Substitutions in a minibinder against a PhnB-like domain-containing protein

The target is a PhnB-like domain-containing protein from the Bacteroidota/Chlorobiota group.

Target sequence: MASFQHNQNKVTPCLWFNNNADEAANYYCSLFNNSKIISKSNVMVEFELEGLRILGLNGGPQFPHTEAFSLIVECTDQHELDQLWHSLIADGGSEGRCGWCKDKFGLSWQLIPSGFYRMMSEGTHIQKQKVMDALMPMNKIVLEDLEKAFKSD

Starting binder sequence: SERERLERELRDHIEEGLNMVDDLSARLKRELAAAGSDAGKEEARAAVRRRFYPLLFWLFRGFHERKDAIDQ

Predicted starting complex, target first:
């Protein structure tokens, strides 16, 4: 038998969980095609989401997540964004403002469509201003509404 | 009034963020024009992206702080 798993990254984020790190890791891996569980034990689970290696620590209830740490997902289209959004806020998660949400484990996420990035990097000042005005009242980002604002006048 | 002051501060914060985004957009345009290869263009996009996200998050953080204060 051989194991070739070697972490070549010197820095690895460690997420604290209320003794449900296995559940969380399996859940997150179900949301991303390019993901895997690397190893498991009663103390921690090591997993990878779209190339990002993460340690989930079964540390108990004393360290809840806050908005001070979040994972940003650049979503390719509205369909991917909608699927992730509704999955993340299900079963005890919650909506936040401007693409933020919190999952049932208390972890914060930002779901941003790549089209928003493109509009904000390539638009004129007025176009960017209109996109931001359209974004401000949103919870889940709706790309079509941003595109309409971008193209208006 | 206190509400009017906070609303003005929110507008000013958003406009300051947009001006910074404009500066990065202009930088990207110049770097793409100067790039001699597809690899050079992709490096320019990645470099600007690494600076662009922190400015957007700075803008969103300021928005959340001021909007919460306005709404109580």
């Amino acid at each position: 038998m051989a194991s070739f798993q070697h972490n070549q990254n010197k820095v690895t984020p460690c997420l604290w969980f209320n003794n449900n790190a296995d559940e969380a890791a399996n859940y997150y891996c179900s949301l991303f095609n390019n993901s895997k569980i690397i190893s498991k034990s009663n103390v921690m689970v090591e997993f990878e989401l779209e190339g990002l290696r993460i340690l989930g620590l079964n540390g108990g209830p004393q360290f809840p997540h806050t908005e001070a740490f979040s994972l940003i997902v650049e979503c390719t289209d509205q369909h991917e964004l909608d699927q992730l959004w509704h999955s993340l806020i299900a079963d005890g998660g919650s909506e936040g403002r401007c693409g933020w949400c919190k999952d049932k484990f208390g972890l914060s996420w930002q779901l941003i469509p790549s089209g928003f990035y493109r509009m904000m990097s390539e638009g004129t000042h007025i176009q960017k201003q209109k996109v931001m005005d359209a974004l401000m009242p949103m919870n889940k980002i709706v790309l079509e509404d941003l595109e309409k604002a971008f193209k208006s006048d | 009034s206190e509400r009017e002051r906070l609303e003005r501060e929110l507008r000013d914060h958003i406009e300051e963020g947009l001006n910074m985004v404009d500066d990065l957009s202009a930088r990207l345009k110049r770097e793409l024009a100067a790039a001699g290869s597809d690899a050079g263009k992709e490096e320019a996009r990645a470099a600007v992206r690494r600076r662009f996200y922190p400015l957007l998050f700075w803008l969103f953080r300021g928005f959340h702080e001021r909007k919460d204060a306005i709404d109580q």

All structures and binding effects described here are computed predictions, not measurements.

1. With serine in place of Arg49, in the binder's second helix, the design is predicted to bind worse. The arginine forms a salt bridge with target Glu74 and lies against target Tyr117. Serine has neither the charge nor the reach to do the same, which probably accounts for the loss, although the model cannot place this variant reliably enough to describe its contacts. The starting design remains the parent.

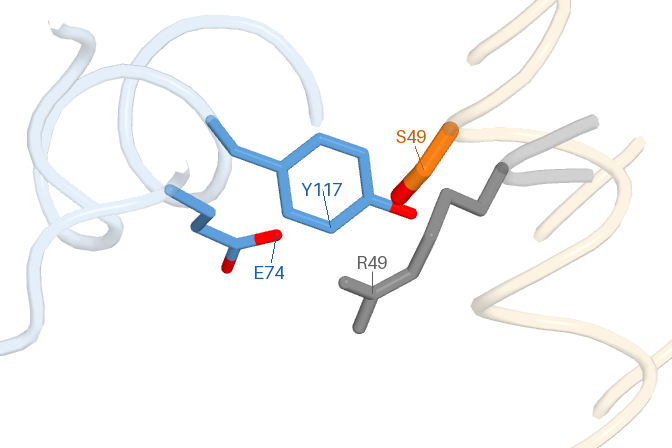
Serine (orange) in place of binder Arg49 (gray), with target Glu74 and Tyr117 in blue. Here and below, any dashes link polar atoms that lie close in one sampled model; a bond that most other predictions lack is treated as absent in the text.

2. Threonine in place of Asn19, together with tryptophan in place of Lys67, leaves predicted binding about the same. In the first helix, Asn19 only grazes target His125, and threonine finds no lasting partner. In the second, tryptophan rests against target Arg97, which the lysine hardly reaches. An aromatic ring can pair well with arginine, but there is no net benefit here, and neither substitution is kept.

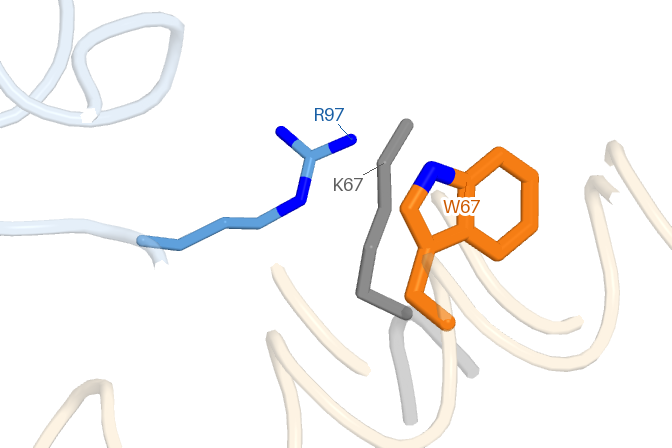
Tryptophan in place of binder Lys67, shown with target Arg97.

3. Tyrosine in place of Val48, in the second helix, makes a far better predicted binder. Valine just brushes target Tyr117, whereas tyrosine lies against target Ser121 and hydrogen bonds to the target backbone at Met120 and Ser121. The likely explanation is that the longer side chain spans a gap and fastens its hydroxyl to the target helix. This variant becomes the parent.

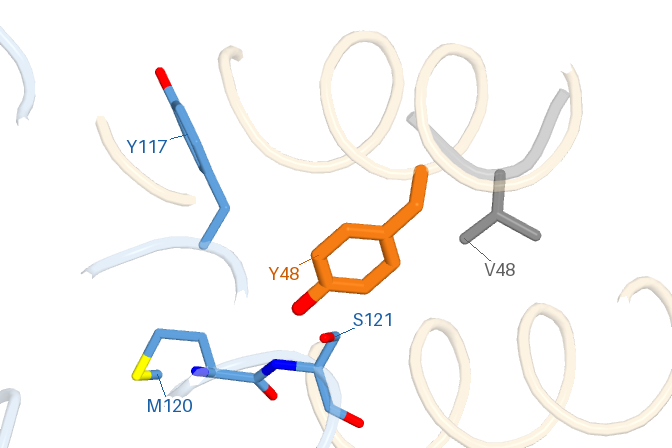
Tyrosine in place of binder Val48, with target Tyr117, Met120 and Ser121.

4. The combination of leucine in place of Glu9 and asparagine in place of Tyr53 is predicted to be harmless, with no real gain. Binder position 9 makes no consistent contact with either side chain. At position 53, in the second helix, asparagine reproduces the tyrosine's contacts with target Ile72 and Tyr117, including the hydrogen bond to the latter. That suggests the large ring is dispensable. The parent is unchanged.

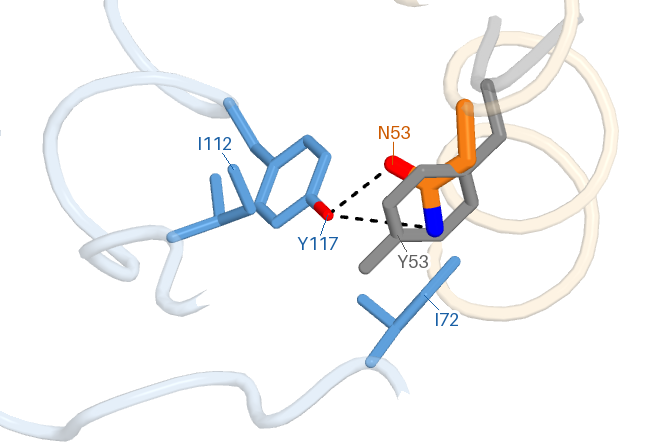
Asparagine in place of binder Tyr53, with target Ile72, Ile112 and Tyr117.

5. With serine in place of Phe60, in the second helix, the variant is predicted to bind far better. Phenylalanine touches target Cys98, Leu135 and Met136, and serine gives up only the leucine. Elsewhere, binder Val21 now reaches target Met120, and binder Tyr53 hydrogen bonds to target Glu74. Perhaps the ring is too bulky for this spot, and removing it lets the rest of the binder settle. Ser60 is carried forward.

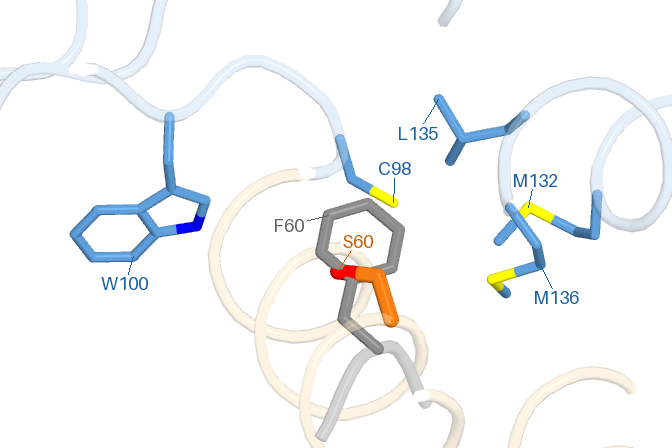
Serine in place of binder Phe60, with target Cys98, Trp100, Met132, Leu135 and Met136.

6. Tryptophan in place of Val21, in the first helix, gives a variant about as likely to bind as the parent, by the model. It keeps the valine's contacts with target Met120 and Lys128 and extends to target Met132. However, hydrogen bonds from binder Ser25, Arg49 and Tyr53 disappear, while binder Tyr48 gains one to the backbone of target Tyr117. The gains and losses may simply cancel, and the tryptophan is not kept.

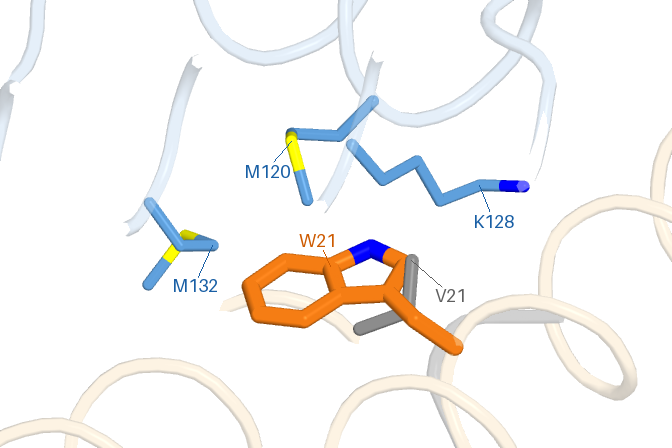
Tryptophan in place of binder Val21, with target Met120, Lys128 and Met132.

7. Phenylalanine in place of Val21 and tyrosine in place of Leu59 are together predicted to be helpful. Phe21 stays on target Met120 and trades target Lys128 for Met132. From the second helix, Tyr59 keeps the leucine's contact with target Met132 and adds Met136. Flexible methionine side chains fit well against aromatic rings, which may explain the gain, though neither substitution can be credited alone. Both pass into the new parent.

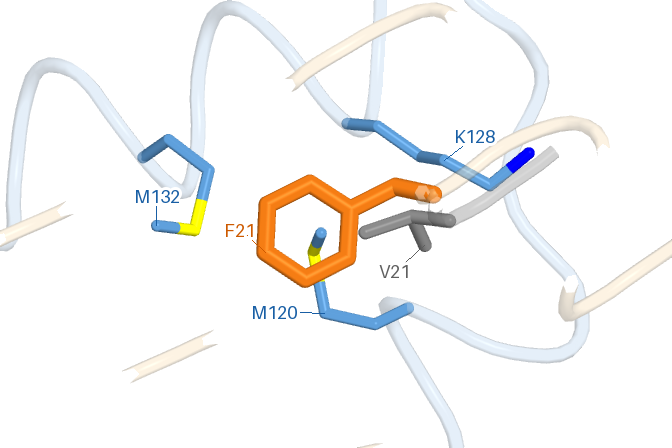
Phenylalanine in place of binder Val21, with target Met120, Lys128 and Met132.

8. Predicted binding is essentially unchanged by tyrosine in place of Phe63. Either ring sits against target Met136 from the second helix, and the added hydroxyl finds no hydrogen bond partner on the target. Binder Tyr53 regains its hydrogen bond to target Glu74, but without an overall benefit. The parent keeps Phe63.

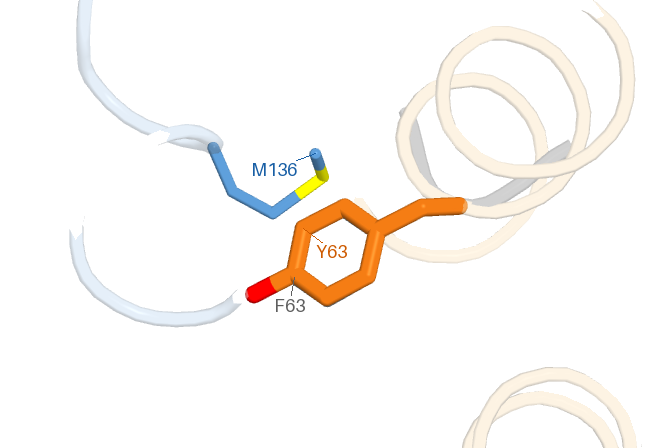
Tyrosine in place of binder Phe63, shown with target Met136.

9. Histidine in place of Tyr53 is predicted to bind about as well as the parent. The smaller ring still touches target Ile72 and Tyr117 and still hydrogen bonds to the latter, while exchanging a contact with target Ile112 for one with Glu74. As with asparagine, a side chain that can both pack and hydrogen bond seems sufficient here. Tyr53 stays.

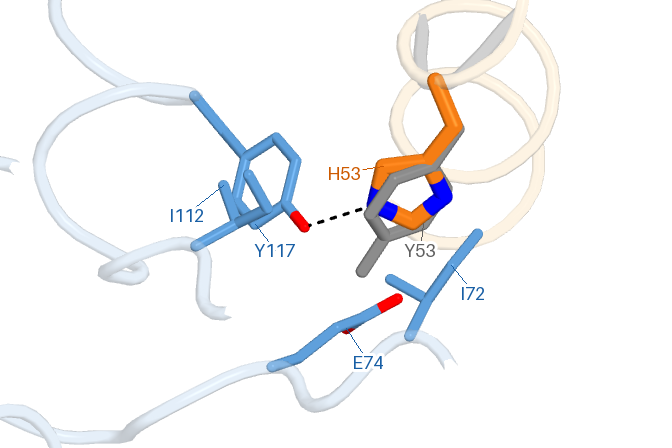
Histidine in place of binder Tyr53, with target Ile72, Glu74, Ile112 and Tyr117.

10. Asparagine in place of His64, toward the end of the second helix, is predicted to be harmless but no help. Histidine touches target Arg97 and Met136, hydrogen bonding to the arginine and to the methionine's backbone. Asparagine retains only the packing against that arginine. The contacts do not explain why so little changes, and the parent stays as it is.

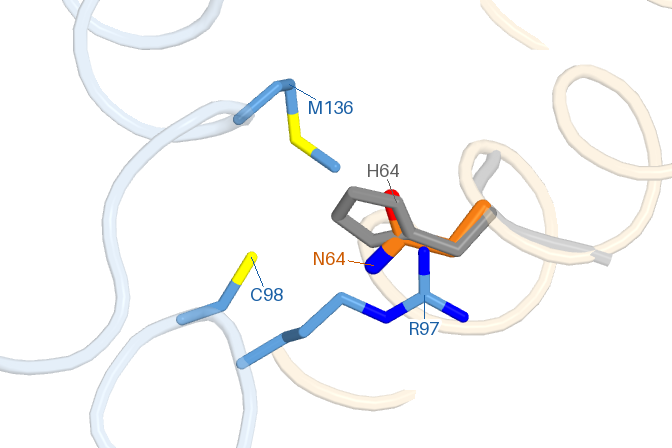
Asparagine in place of binder His64, with target Arg97, Cys98 and Met136.

11. A variant with serine in place of Phe52 and leucine in place of Tyr59, both in the second helix, is a poorer predicted binder. Phe52 covers target Phe116, Tyr117 and Met120, of which serine reaches only the tyrosine. Leu59 loses target Met136, and binder Phe21 slips off target Met132. Thinner packing across this hydrophobic surface is a plausible cause, but either substitution or both could be responsible. Neither is kept.

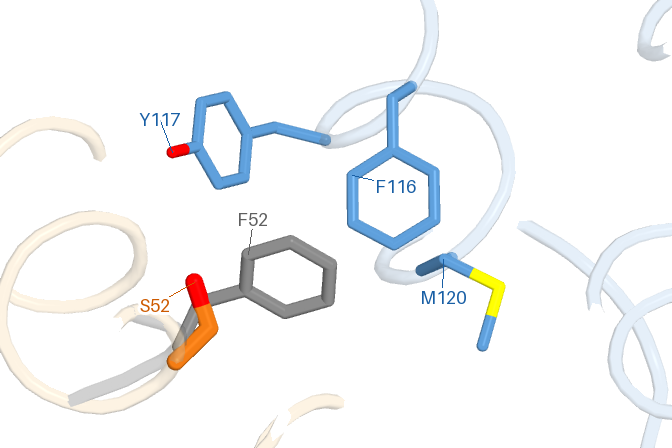
Serine in place of binder Phe52, with target Phe116, Tyr117 and Met120.

12. Pairing histidine in place of Tyr53 with tyrosine in place of Phe63 makes little difference to predicted binding. His53 loses target Ile112 but holds on to Ile72 and Tyr117, hydrogen bond included, and binder Tyr63 stays against target Met136. These substitutions are neutral separately and remain so together, so the parent is retained.

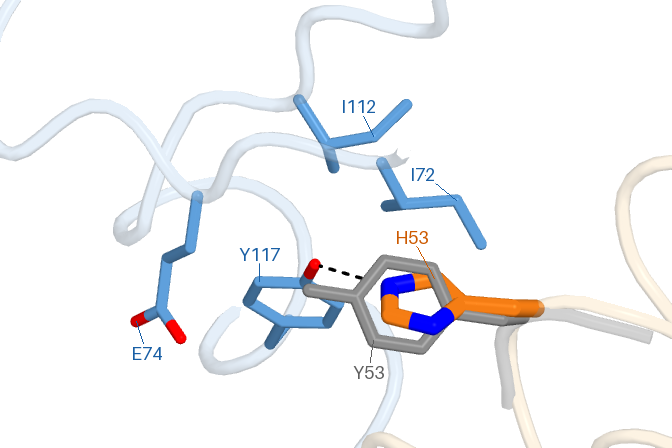
Histidine in place of binder Tyr53 in the paired variant, with target Ile72, Glu74, Ile112 and Tyr117.

13. With valine in place of Phe52 and alanine in place of Phe57, the design is more likely to bind, by the model. Both second-helix positions lose packing: Val52 only skims target Phe116, Tyr117 and Met120, and Ala57 scarcely reaches target Trp100, where the phenylalanine rests in the parent. Meanwhile, binder Tyr48 gains a hydrogen bond to the backbone of target Met120, and binder Tyr53 switches its hydrogen bond from target Tyr117 to Glu74. Less bulk may let the helix seat better, although the effects of the two substitutions cannot be separated. This variant becomes the parent.

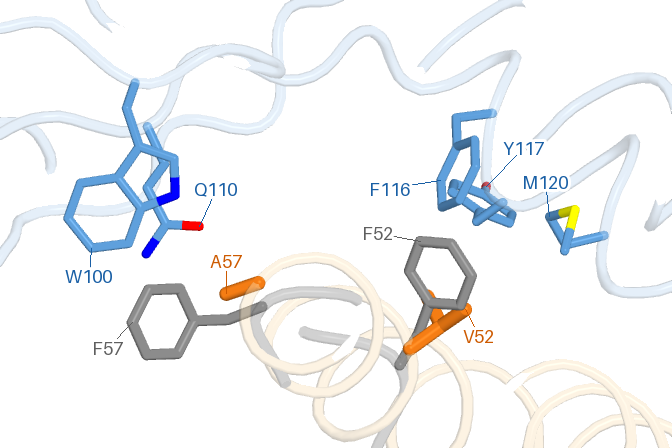
Valine in place of binder Phe52 and alanine in place of Phe57, with target Trp100, Gln110, Phe116, Tyr117 and Met120.

14. Methionine in place of Phe21 plus valine in place of Ser25, both in the first helix, is predicted to be harmful. Met21 keeps target Met120 but contacts Lys128 instead of Met132. Val25 still touches target Ser121, yet has no hydroxyl to continue the hydrogen bond to target Lys128. The hydrogen bonds that binder Tyr48 and Tyr53 gain in the previous variant also vanish. Any of these losses could contribute, and the parent stands.

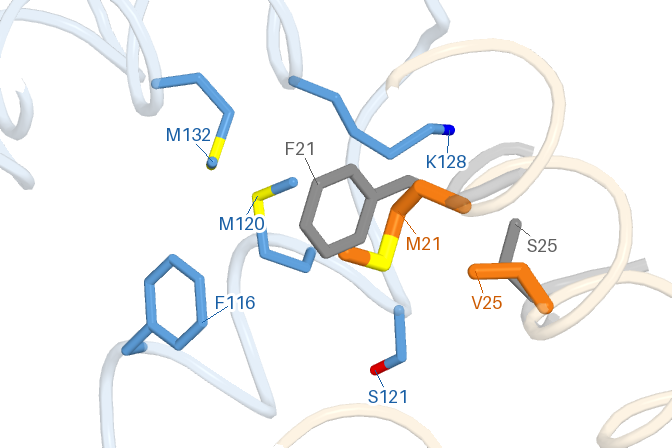
Methionine in place of binder Phe21 and valine in place of Ser25, with target Phe116, Met120, Ser121, Lys128 and Met132.

15. Histidine in place of Tyr53 and tyrosine in place of Phe63, now on the parent carrying Val52 and Ala57, give a comparable predicted binder. His53 hydrogen bonds to target Tyr117 instead of Glu74 and no longer reaches target Ile112 or Phe116, while binder Tyr63 remains on target Met136. Position 53 appears to tolerate either hydrogen bond partner. The substitutions are not carried forward.

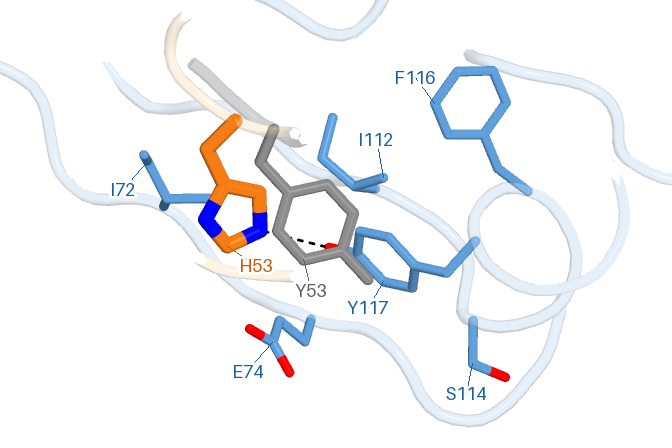
Histidine in place of binder Tyr53, with target Ile72, Glu74, Ile112, Ser114, Phe116 and Tyr117.

16. The variant with glutamate in place of Phe21 and isoleucine in place of Ala57 is predicted to bind worse. Glu21 forms a salt bridge with target Lys128 but loses target Met132, and Ile57 presses against target Gln110. Binder Tyr48 also loses its hydrogen bond to the backbone of target Met120. A charge beside the methionines may cost more than the salt bridge returns, or renewed bulk at position 57 may disturb the fit. Neither substitution is kept.

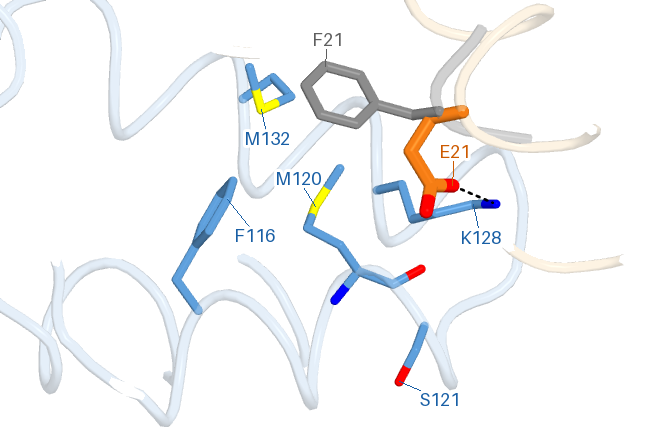
Glutamate in place of binder Phe21, with target Phe116, Met120, Ser121, Lys128 and Met132.

The best design overall is variant 13, which differs from the start by carrying Phe21, Tyr48, Val52, Ala57, Tyr59 and Ser60. It is predicted to bind far better than the starting design, and its interface is modelled with confidence.

Final binder sequence: SERERLERELRDHIEEGLNMFDDLSARLKRELAAAGSDAGKEEARAAYRRRVYPLLAWYSRGFHERKDAIDQ

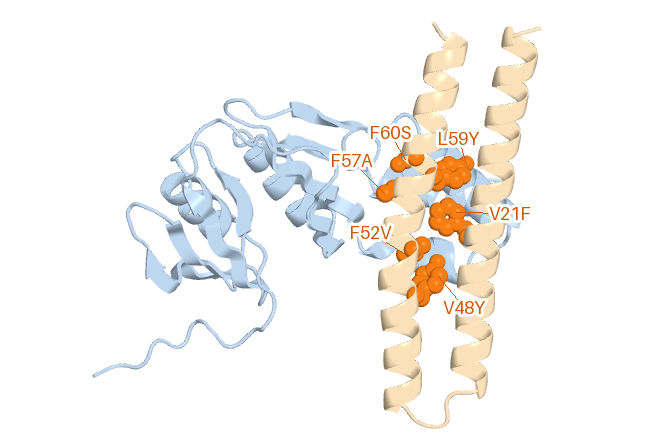
The whole final complex, with the target in pale blue, the binder in pale orange and side chains that differ from the start as orange spheres.

Against this target, the predictions favor well-fitted hydrophobic packing flanked by polar anchors. The best-supported anchors are binder Tyr48, long enough to hydrogen bond to the target backbone at Met120 and Ser121, and binder Arg49, whose positive charge meets target Glu74. Binder Asp22 and Ser25 also engage target Lys128, and binder Asp68 pairs with target Arg97, though none of these is varied alone.

For the packing, the model favors aromatic Phe21 and Tyr59 as a pair over target Met120, Met132 and Met136, with binder Leu56 lying against target Ile112, Phe116, Met132 and Leu135. Nearby it prefers smaller side chains: serine at binder position 60, and valine at 52 together with alanine at 57. There is more freedom at binder position 53 (tyrosine, histidine or asparagine), 63 (phenylalanine or tyrosine) and 64 (histidine or asparagine).

The predictions argue against shortening binder Arg49 to serine or filling position 60 with phenylalanine. They also disfavor the binder combinations of Ser52 with Leu59, Met21 with Val25, and Glu21 with Ile57. Each of those pairs takes position 21 off target Met132, so that contact looks worth preserving, although tryptophan at 21 shows that reaching it does not by itself ensure better predicted binding.